Minibinder variants against a Streptomyces ATP-grasp domain-containing protein

The binder covered two strand regions of this Streptomyces ATP-grasp domain-containing protein, along with their adjoining loops and part of a helix.

Target sequence: MQRPGDSRRLLLVGARAETAAKARAAGFRVWRLPDSASGHPADPAAEVRSLTHRHRIGRVLHTGDGRARLAALEDADATGLALTSARSVRRLTDPVALRRLLREDGRFAARSRETASADQAAEAVRETGLPAVVRHCGSPDGRTALLTEPGDLTEWRAATRDGDGPFLVEEFVEGPLFVVYALTVDGLHHMLAVTNRRSAGALVTEVCPAPVGNRQVAELRSAAGALLDLADFQCGLAHVTLVLGADGPRIVGSGTGTGRHGGELLRAAAGFDPETWLFRALAGERVTRPEPWRTATIAHRLPPRRSPAAVP

Starting binder, 66 residues: MKKKDKKKARKWLKKLVKYLKKGEYVIMVPKNEEDFKAYDQLFDMIHENFTQDNFDELFEIFDKNN

The two are predicted to dock like this:
Amino acid sequence: MQRPGDSRRLLLVGARAETAAKARAAGFRVWRLPDSASGHPADPAAEVRSLTHRHRIGRVLHTGDGRARLAALEDADATGLALTSARSVRRLTDPVALRRLLREDGRFAARSRETASADQAAEAVRETGLPAVVRHCGSPDGRTALLTEPGDLTEWRAATRDGDGPFLVEEFVEGPLFVVYALTVDGLHHMLAVTNRRSAGALVTEVCPAPVGNRQVAELRSAAGALLDLADFQCGLAHVTLVLGADGPRIVGSGTGTGRHGGELLRAAAGFDPETWLFRALAGERVTRPEPWRTATIAHRLPPRRSPAAVP
Amino acid sequence: MKKKDKKKARKWLKKLVKYLKKGEYVIMVPKNEEDFKAYDQLFDMIHENFTQDNFDELFEIFDKNN
Repeated sequence: MQRPGDSRRLLLVGARAETAAKARAAGFRVWRLPDSASGHPADPAAEVRSLTHRHRIGRVLHTGDGRARLAALEDADATGLALTSARSVRRLTDPVALRRLLREDGRFAARSRETASADQAAEAVRETGLPAVVRHCGSPDGRTALLTEPGDLTEWRAATRDGDGPFLVEEFVEGPLFVVYALTVDGLHHMLAVTNRRSAGALVTEVCPAPVGNRQVAELRSAAGALLDLADFQCGLAHVTLVLGADGPRIVGSGTGTGRHGGELLRAAAGFDPETWLFRALAGERVTRPEPWRTATIAHRLPPRRSPAAVP
Repeated sequence: MKKKDKKKARKWLKKLVKYLKKGEYVIMVPKNEEDFKAYDQLFDMIHENFTQDNFDELFEIFDKNN
């Protein structure tokens, strides 16, 4: 027997405690399935059904980074309570699903090949040409390698086992790299910021707002919005990574949430916290961009890698 | 770079290196256009010269060029 849920009662999937606290501060009653790479309930479907029924939960929201806890979100999809489907989250967070979606659409895709083995990946690199990017799609950490010289491919092959696969081989897209952060409610995408990201080895910097003109900003926002529509992303935070080259924008990555440090950067540049804003929007507040807007730069170092090269 | 801007930029480089060595992040918010230009020049130098953990080299390059 199904009981009516209360729209002020939320189950957060993949949430950290601080995310749940922000939802509570916006006036919600909150239950959470914590983000855990190592721990799982014995039957996640039964746990979600029990939580939603027992607590009269009216809405289920994925707030984790990436694909963690998607099985639990799939159960919430089946009950009609999920604000964004597991399929939509997978399309933004799974690099293979993203590339398939982009290839079907055609507007923003870089060339890519799915391969099952390291030998097949090496052959795909030779056919694609250097520079090329190889993503280790079976790895929990989602490692990527940028191969620029023939010795890099030799090194990569020697260091890589078939168990690290499957592998996604992509052309390297040259040009400045940008991130578009978005907040979506009821399928309406609000572009929170466009930033410019730069890397030198393990050092990453990201500046908000990106120091580019209005034409480039509009083009980047439009491409990011198009991806979110293609993925049928209905509710939450998302980020889209793009390269703006001579032939227009190419989408080279995406995810849910704000990524590694996007939330801290947006808070510094614009005085708002994206998660807090999401919950305020869910509570019925109109989403507007705060004023004044200021420039901020975040600098951080990526953790050590086992791959010969990495793409951020 | 003006003398006061060089002192400011070196102070910011020192802060950045301190926190990056600890595996932490640093956020920098320029107070004005002059500070923005100094930050931008600093980050350009870093992006041109940083490879792995060559933090001491960054100070040497900064001091040599300024």

Structures and changes in binding were all computed rather than measured. Each variant was built on and compared with the reference, meaning the best design so far. Residues numbered up to 66 are the binder's, and higher numbers are the target's.

With F36K and H47T applied, predicted binding was enhanced. In the binder's second helix, Lys36 kept the contact that phenylalanine had made with target Thr295. Thr47 gave up histidine's hydrogen bond to Thr205 and only grazed the neighbouring residues, while Phe50 gained a backbone hydrogen bond with Gly201. Neither edit could be credited alone, and both were carried forward.

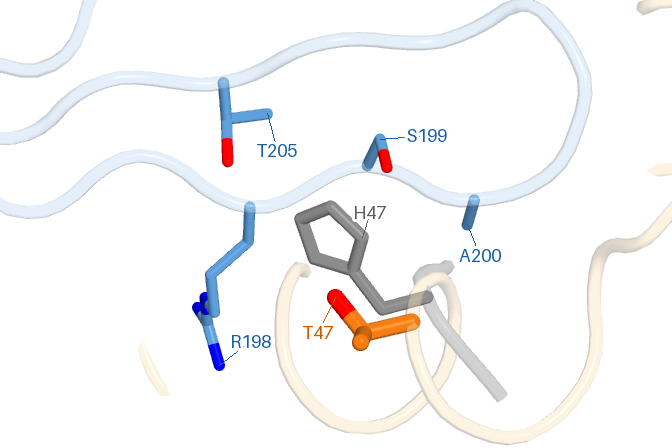
H47T, with the old side chain gray, the new one orange, and target Arg198, Ser199, Ala200 and Thr205 blue. Only one of the repeated predictions is pictured each time, with dashes for its possible hydrogen bonds; a bond that most other predictions lack is treated as absent in the text.

Engineering in Y25P and T51E gave the target an essentially unchanged partner, as modelled. Pro25, in a binder loop, stayed against His261 and Ile298 but lost tyrosine's contacts with Glu264 and His300, suggesting that the ring was dispensable. Loop position 51 still only brushed Gly201. The reference stood.

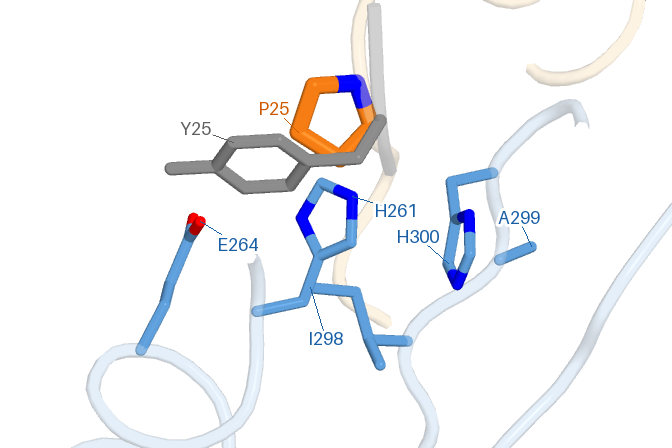
Y25P beside target His261, Glu264, Ile298 and His300.

For the E24K, P30K and I46V variant, predicted affinity fell sharply. Lys24 remained peripheral, Lys30 added a backbone hydrogen bond with Thr295, and the shorter Val46 drew back from Leu203. Binder Ile27, Val29 and Lys36 lost contact with Ala268, Ala296 and Thr295 respectively. Removing the rigid proline may have unsettled the adjoining binder strand, though that edit was not isolated. None was kept.

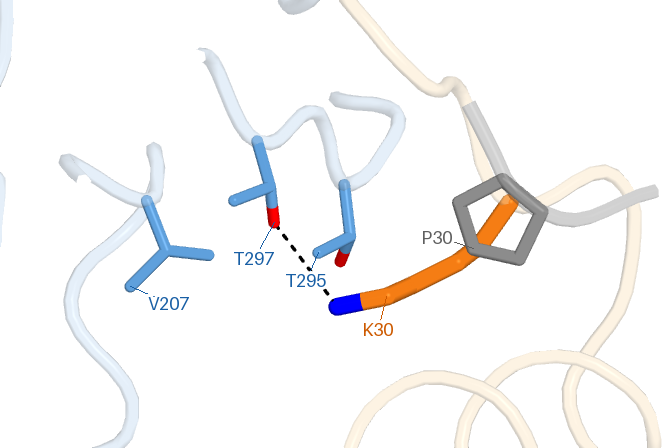
P30K near target Val207, Thr295 and Thr297.

Against the reference, M28F with F55W lost on computed binding and was set aside. Strand position 28 kept its backbone hydrogen bond with Thr297. In the third helix, Phe55 had rested on Ala202, Leu203 and Arg301, whereas the bulkier tryptophan only skimmed the latter two. Leu20 also parted from those two, which may have outweighed a salt bridge gained between Asp53 and Arg301.

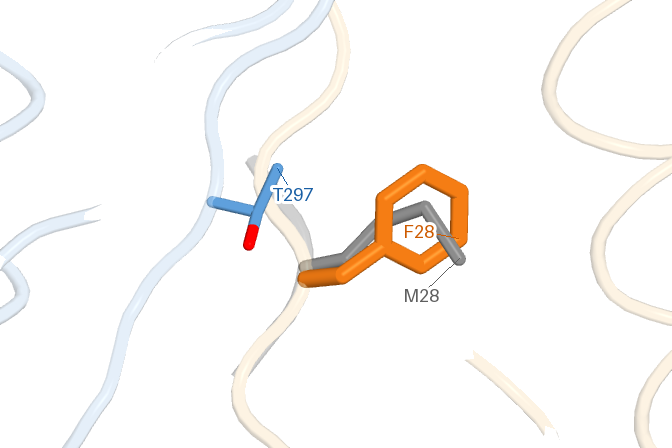
M28F next to target Thr297.

M28F with Y39L was flagged as a predicted affinity gain. Phe28 preserved the backbone pairing with Thr297, and Leu39, in the second helix, lightly met that residue where tyrosine had made no steady target contact. Tyr25 let go of His300, and Ile46 eased off Leu203. The contacts did not explain the gain. Both edits entered the reference.

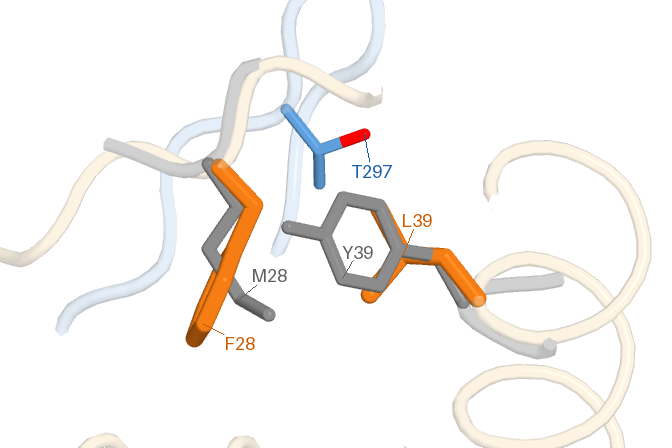
M28F and Y39L around target Thr297.

With L39N and T51Y applied, modelled binding was maintained. Like the residues they replaced, Asn39 just reached Thr297 and Tyr51 just reached Gly201. Such marginal contact may be why large changes in polarity and size were tolerated. Neither edit was adopted.

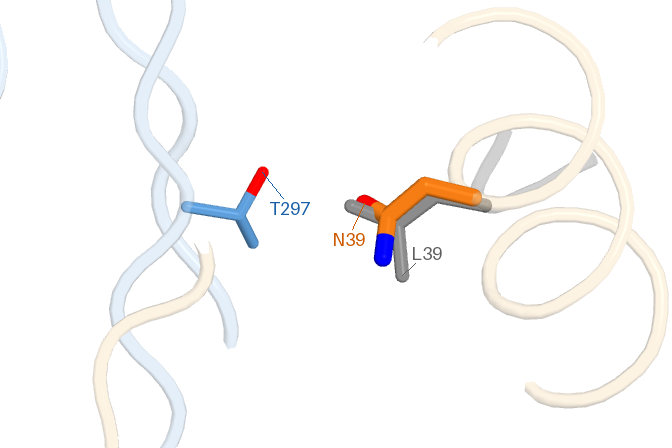
L39N beside target Thr297.

Building in Y25F, I27H and F50L was predicted to make a much looser partner. Phe25 added contacts with Arg260 and His300. His27 put a polar ring against hydrophobic Ala268 and Ile298, plausibly a poor match, and lost isoleucine's contact with Glu264. In the binder loop, backbone hydrogen bonds from position 50 to Gly201 and from Gln52 to Ala202 disappeared. Either region could have been responsible, and the edits were dropped.

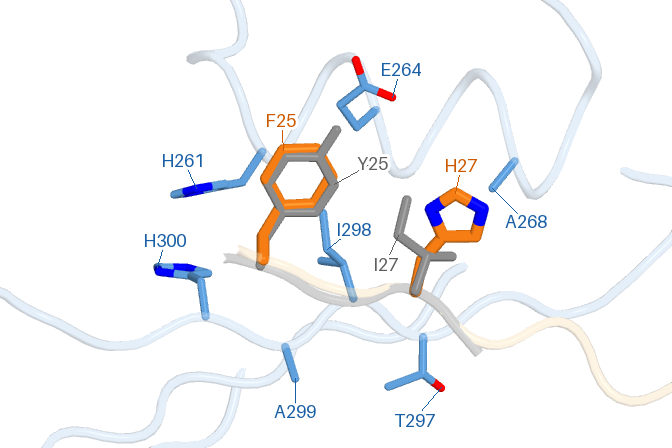
Y25F and I27H among target His261, Glu264, Ala268 and Ile298.

For the T47H, T51D and F55W variant, expected affinity stayed level. His47 lay along Arg198, Ser199 and Ala200 and regained the Thr205 hydrogen bond that threonine lacked, while Asp51 stayed marginal. Trp55 this time held phenylalanine's contacts, although Phe50 lost Leu203. The reference was unchanged.

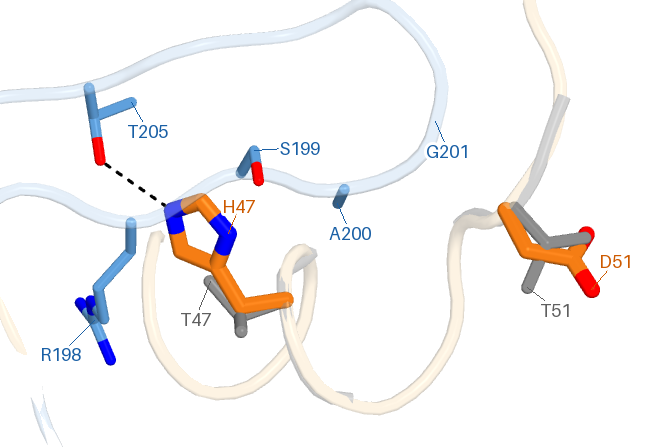
T47H and T51D with target Arg198 through Gly201 and Thr205.

Against the reference, L20M, T47H and Q52G together won on predicted binding. In the first helix, flexible Met20 kept leucine's contacts with Leu203, His300 and Arg301 and also reached Ala299. His47 again bonded to Thr205, Gly52 retained the backbone hydrogen bond with Ala202, and Pro30 settled against Thr295. His47 had also appeared in a tie, so the other edits may have mattered, but none was isolated. All three were carried forward.

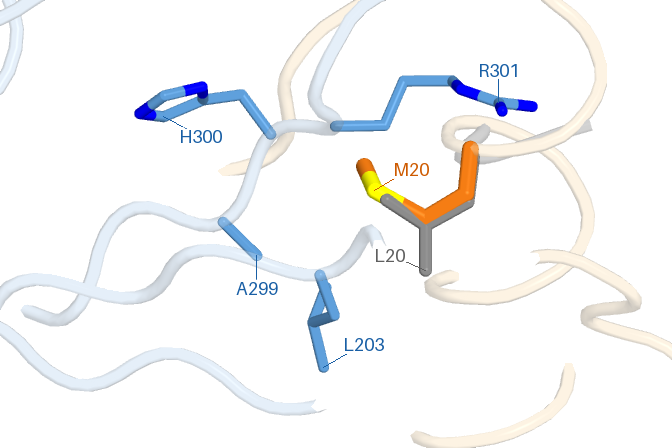
L20M beside target Leu203, Ala299, His300 and Arg301.

F28N, H47S and F55Y were flagged as a predicted affinity loss and were not kept. Asn28 preserved the backbone bond to Thr297, but the small Ser47 lost histidine's packing and hydrogen bond. Tyr55 bonded to the Ala202 backbone while leaving Leu203 and Arg301, perhaps a poor exchange for phenylalanine's fit. Ile27 and Val29 also shed contacts.

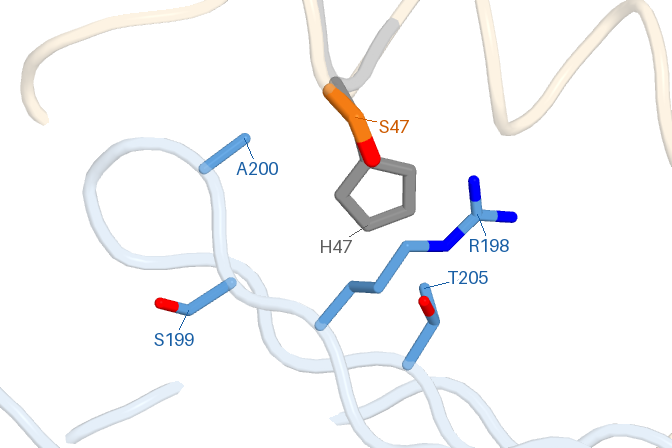
H47S near target Arg198, Ser199, Ala200 and Thr205.

With E24K, G52E and D53E applied, computed binding was reduced. Lys24 stayed peripheral. Glu52 formed a salt bridge with Arg301 and bonded to the Ala202 backbone, but glycine's backbone-to-backbone pairing was gone, and Glu53 lost aspartate's faint contacts. Leu16 left Leu203, and Phe55 left both Ala202 and Leu203, suggesting that the charge pair could not repay the lost packing. The reference stood.

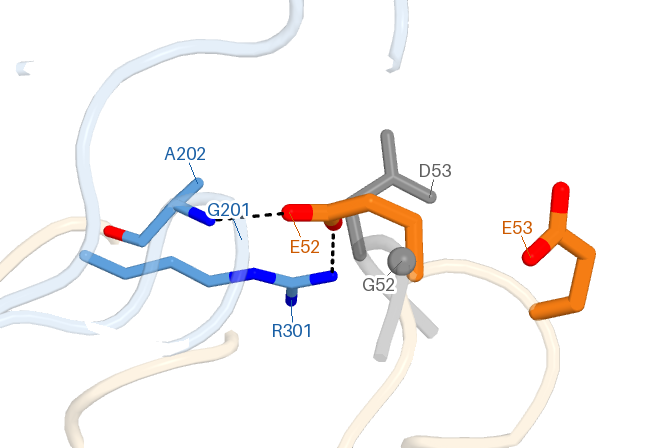
G52E and D53E with target Gly201, Ala202 and Arg301.

Introducing K36E and F43I was expected to leave an equally tight partner. Glu36 added a hydrogen bond to the existing Thr295 contact, while the smaller Ile43 kept Thr205 but lost Thr297. Val29 and Pro30 also lost contacts. These second-helix positions appeared tolerant, unless the effects cancelled. Neither edit was retained.

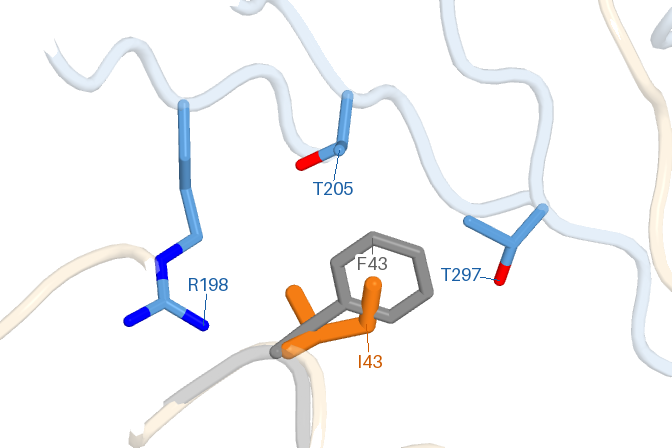
F43I beside target Arg198, Thr205 and Thr297.

For the Y25V and I46L variant, predicted affinity stayed about level, and the reference remained. Val25 kept only Ile298 of tyrosine's partners, again suggesting that the ring was unnecessary. Leu46 sat against Leu203, which isoleucine had only grazed.

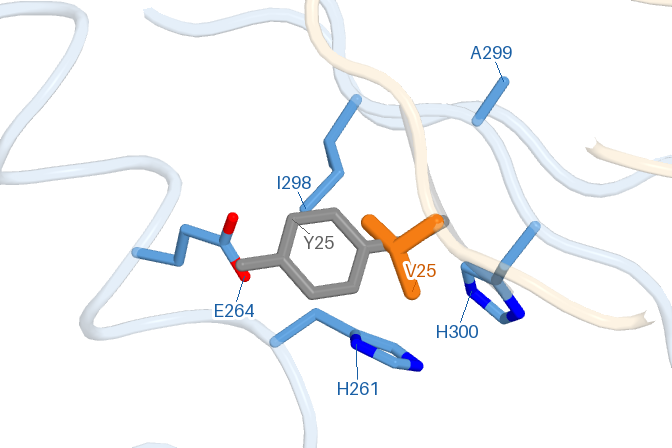
Y25V near target His261, Glu264 and Ile298.

Against the reference, Y25F with H47N tied on modelled binding. Phe25 kept tyrosine's contacts and added Arg260, while Asn47 held only Arg198. The lost Thr205 hydrogen bond therefore seemed inessential. Neither edit was carried forward.

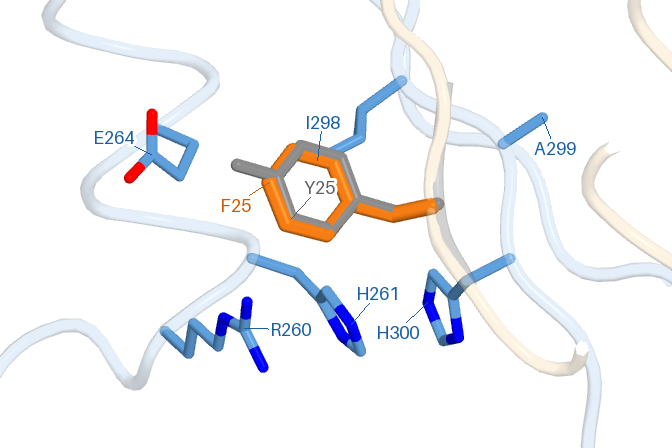
Y25F among target Arg260, His261, Glu264 and Ile298.

L16A, F43Y and F55Y were flagged as a computed affinity loss and were discarded. In the first helix, the short Ala16 no longer reached Leu203. Tyr43 added Ala299, but Tyr55 again traded Leu203 for a hydrogen bond to the Ala202 backbone, and Met20 lost Ala299 and Arg301. Thinner hydrophobic cover over Leu203 was a plausible cause.

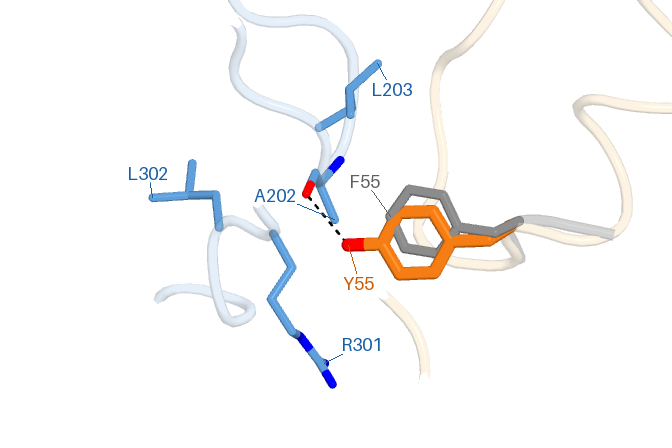
F55Y beside target Ala202, Leu203, Arg301 and Leu302.

The best design overall came from the L20M, T47H and Q52G variant. It differed from the start by L20M, M28F, F36K, Y39L and Q52G, with His47 restored. Its predicted binding was far better than the start's, and its interface was modelled with confidence.

Final sequence: MKKKDKKKARKWLKKLVKYMKKGEYVIFVPKNEEDKKALDQLFDMIHENFTGDNFDELFEIFDKNN

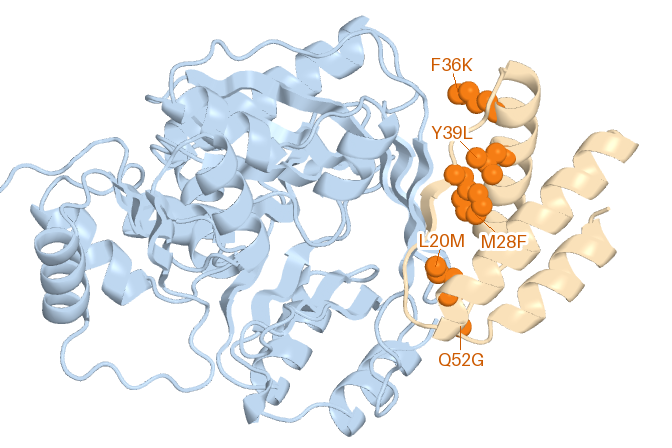
The final complex, with the target pale blue, the binder pale orange and side chains that differ from the start as orange spheres.

The predictions favored a binder strand paired through the backbones of Val26 and Phe28 with target Ala299 and Thr297, supported by hydrophobic Ile27 and by Pro30. They also favored nonpolar cover over target Leu203 from Leu16, Met20, Phe50 and Phe55, and a loop that paired Gly52 with Ala202. Asp44 supplied a salt bridge to Arg198 but was never varied. Positions 25, 36, 39 and 51 accepted quite different side chains, position 43 took isoleucine as well as phenylalanine, and position 47 took several polar residues. Because edits came in groups, the cautions remained inferences: avoid a polar residue at 27, replacement of Pro30, smaller side chains at 16 or 50, and changes that break the backbone pairing at 52 or pull position 55 away from target Leu203.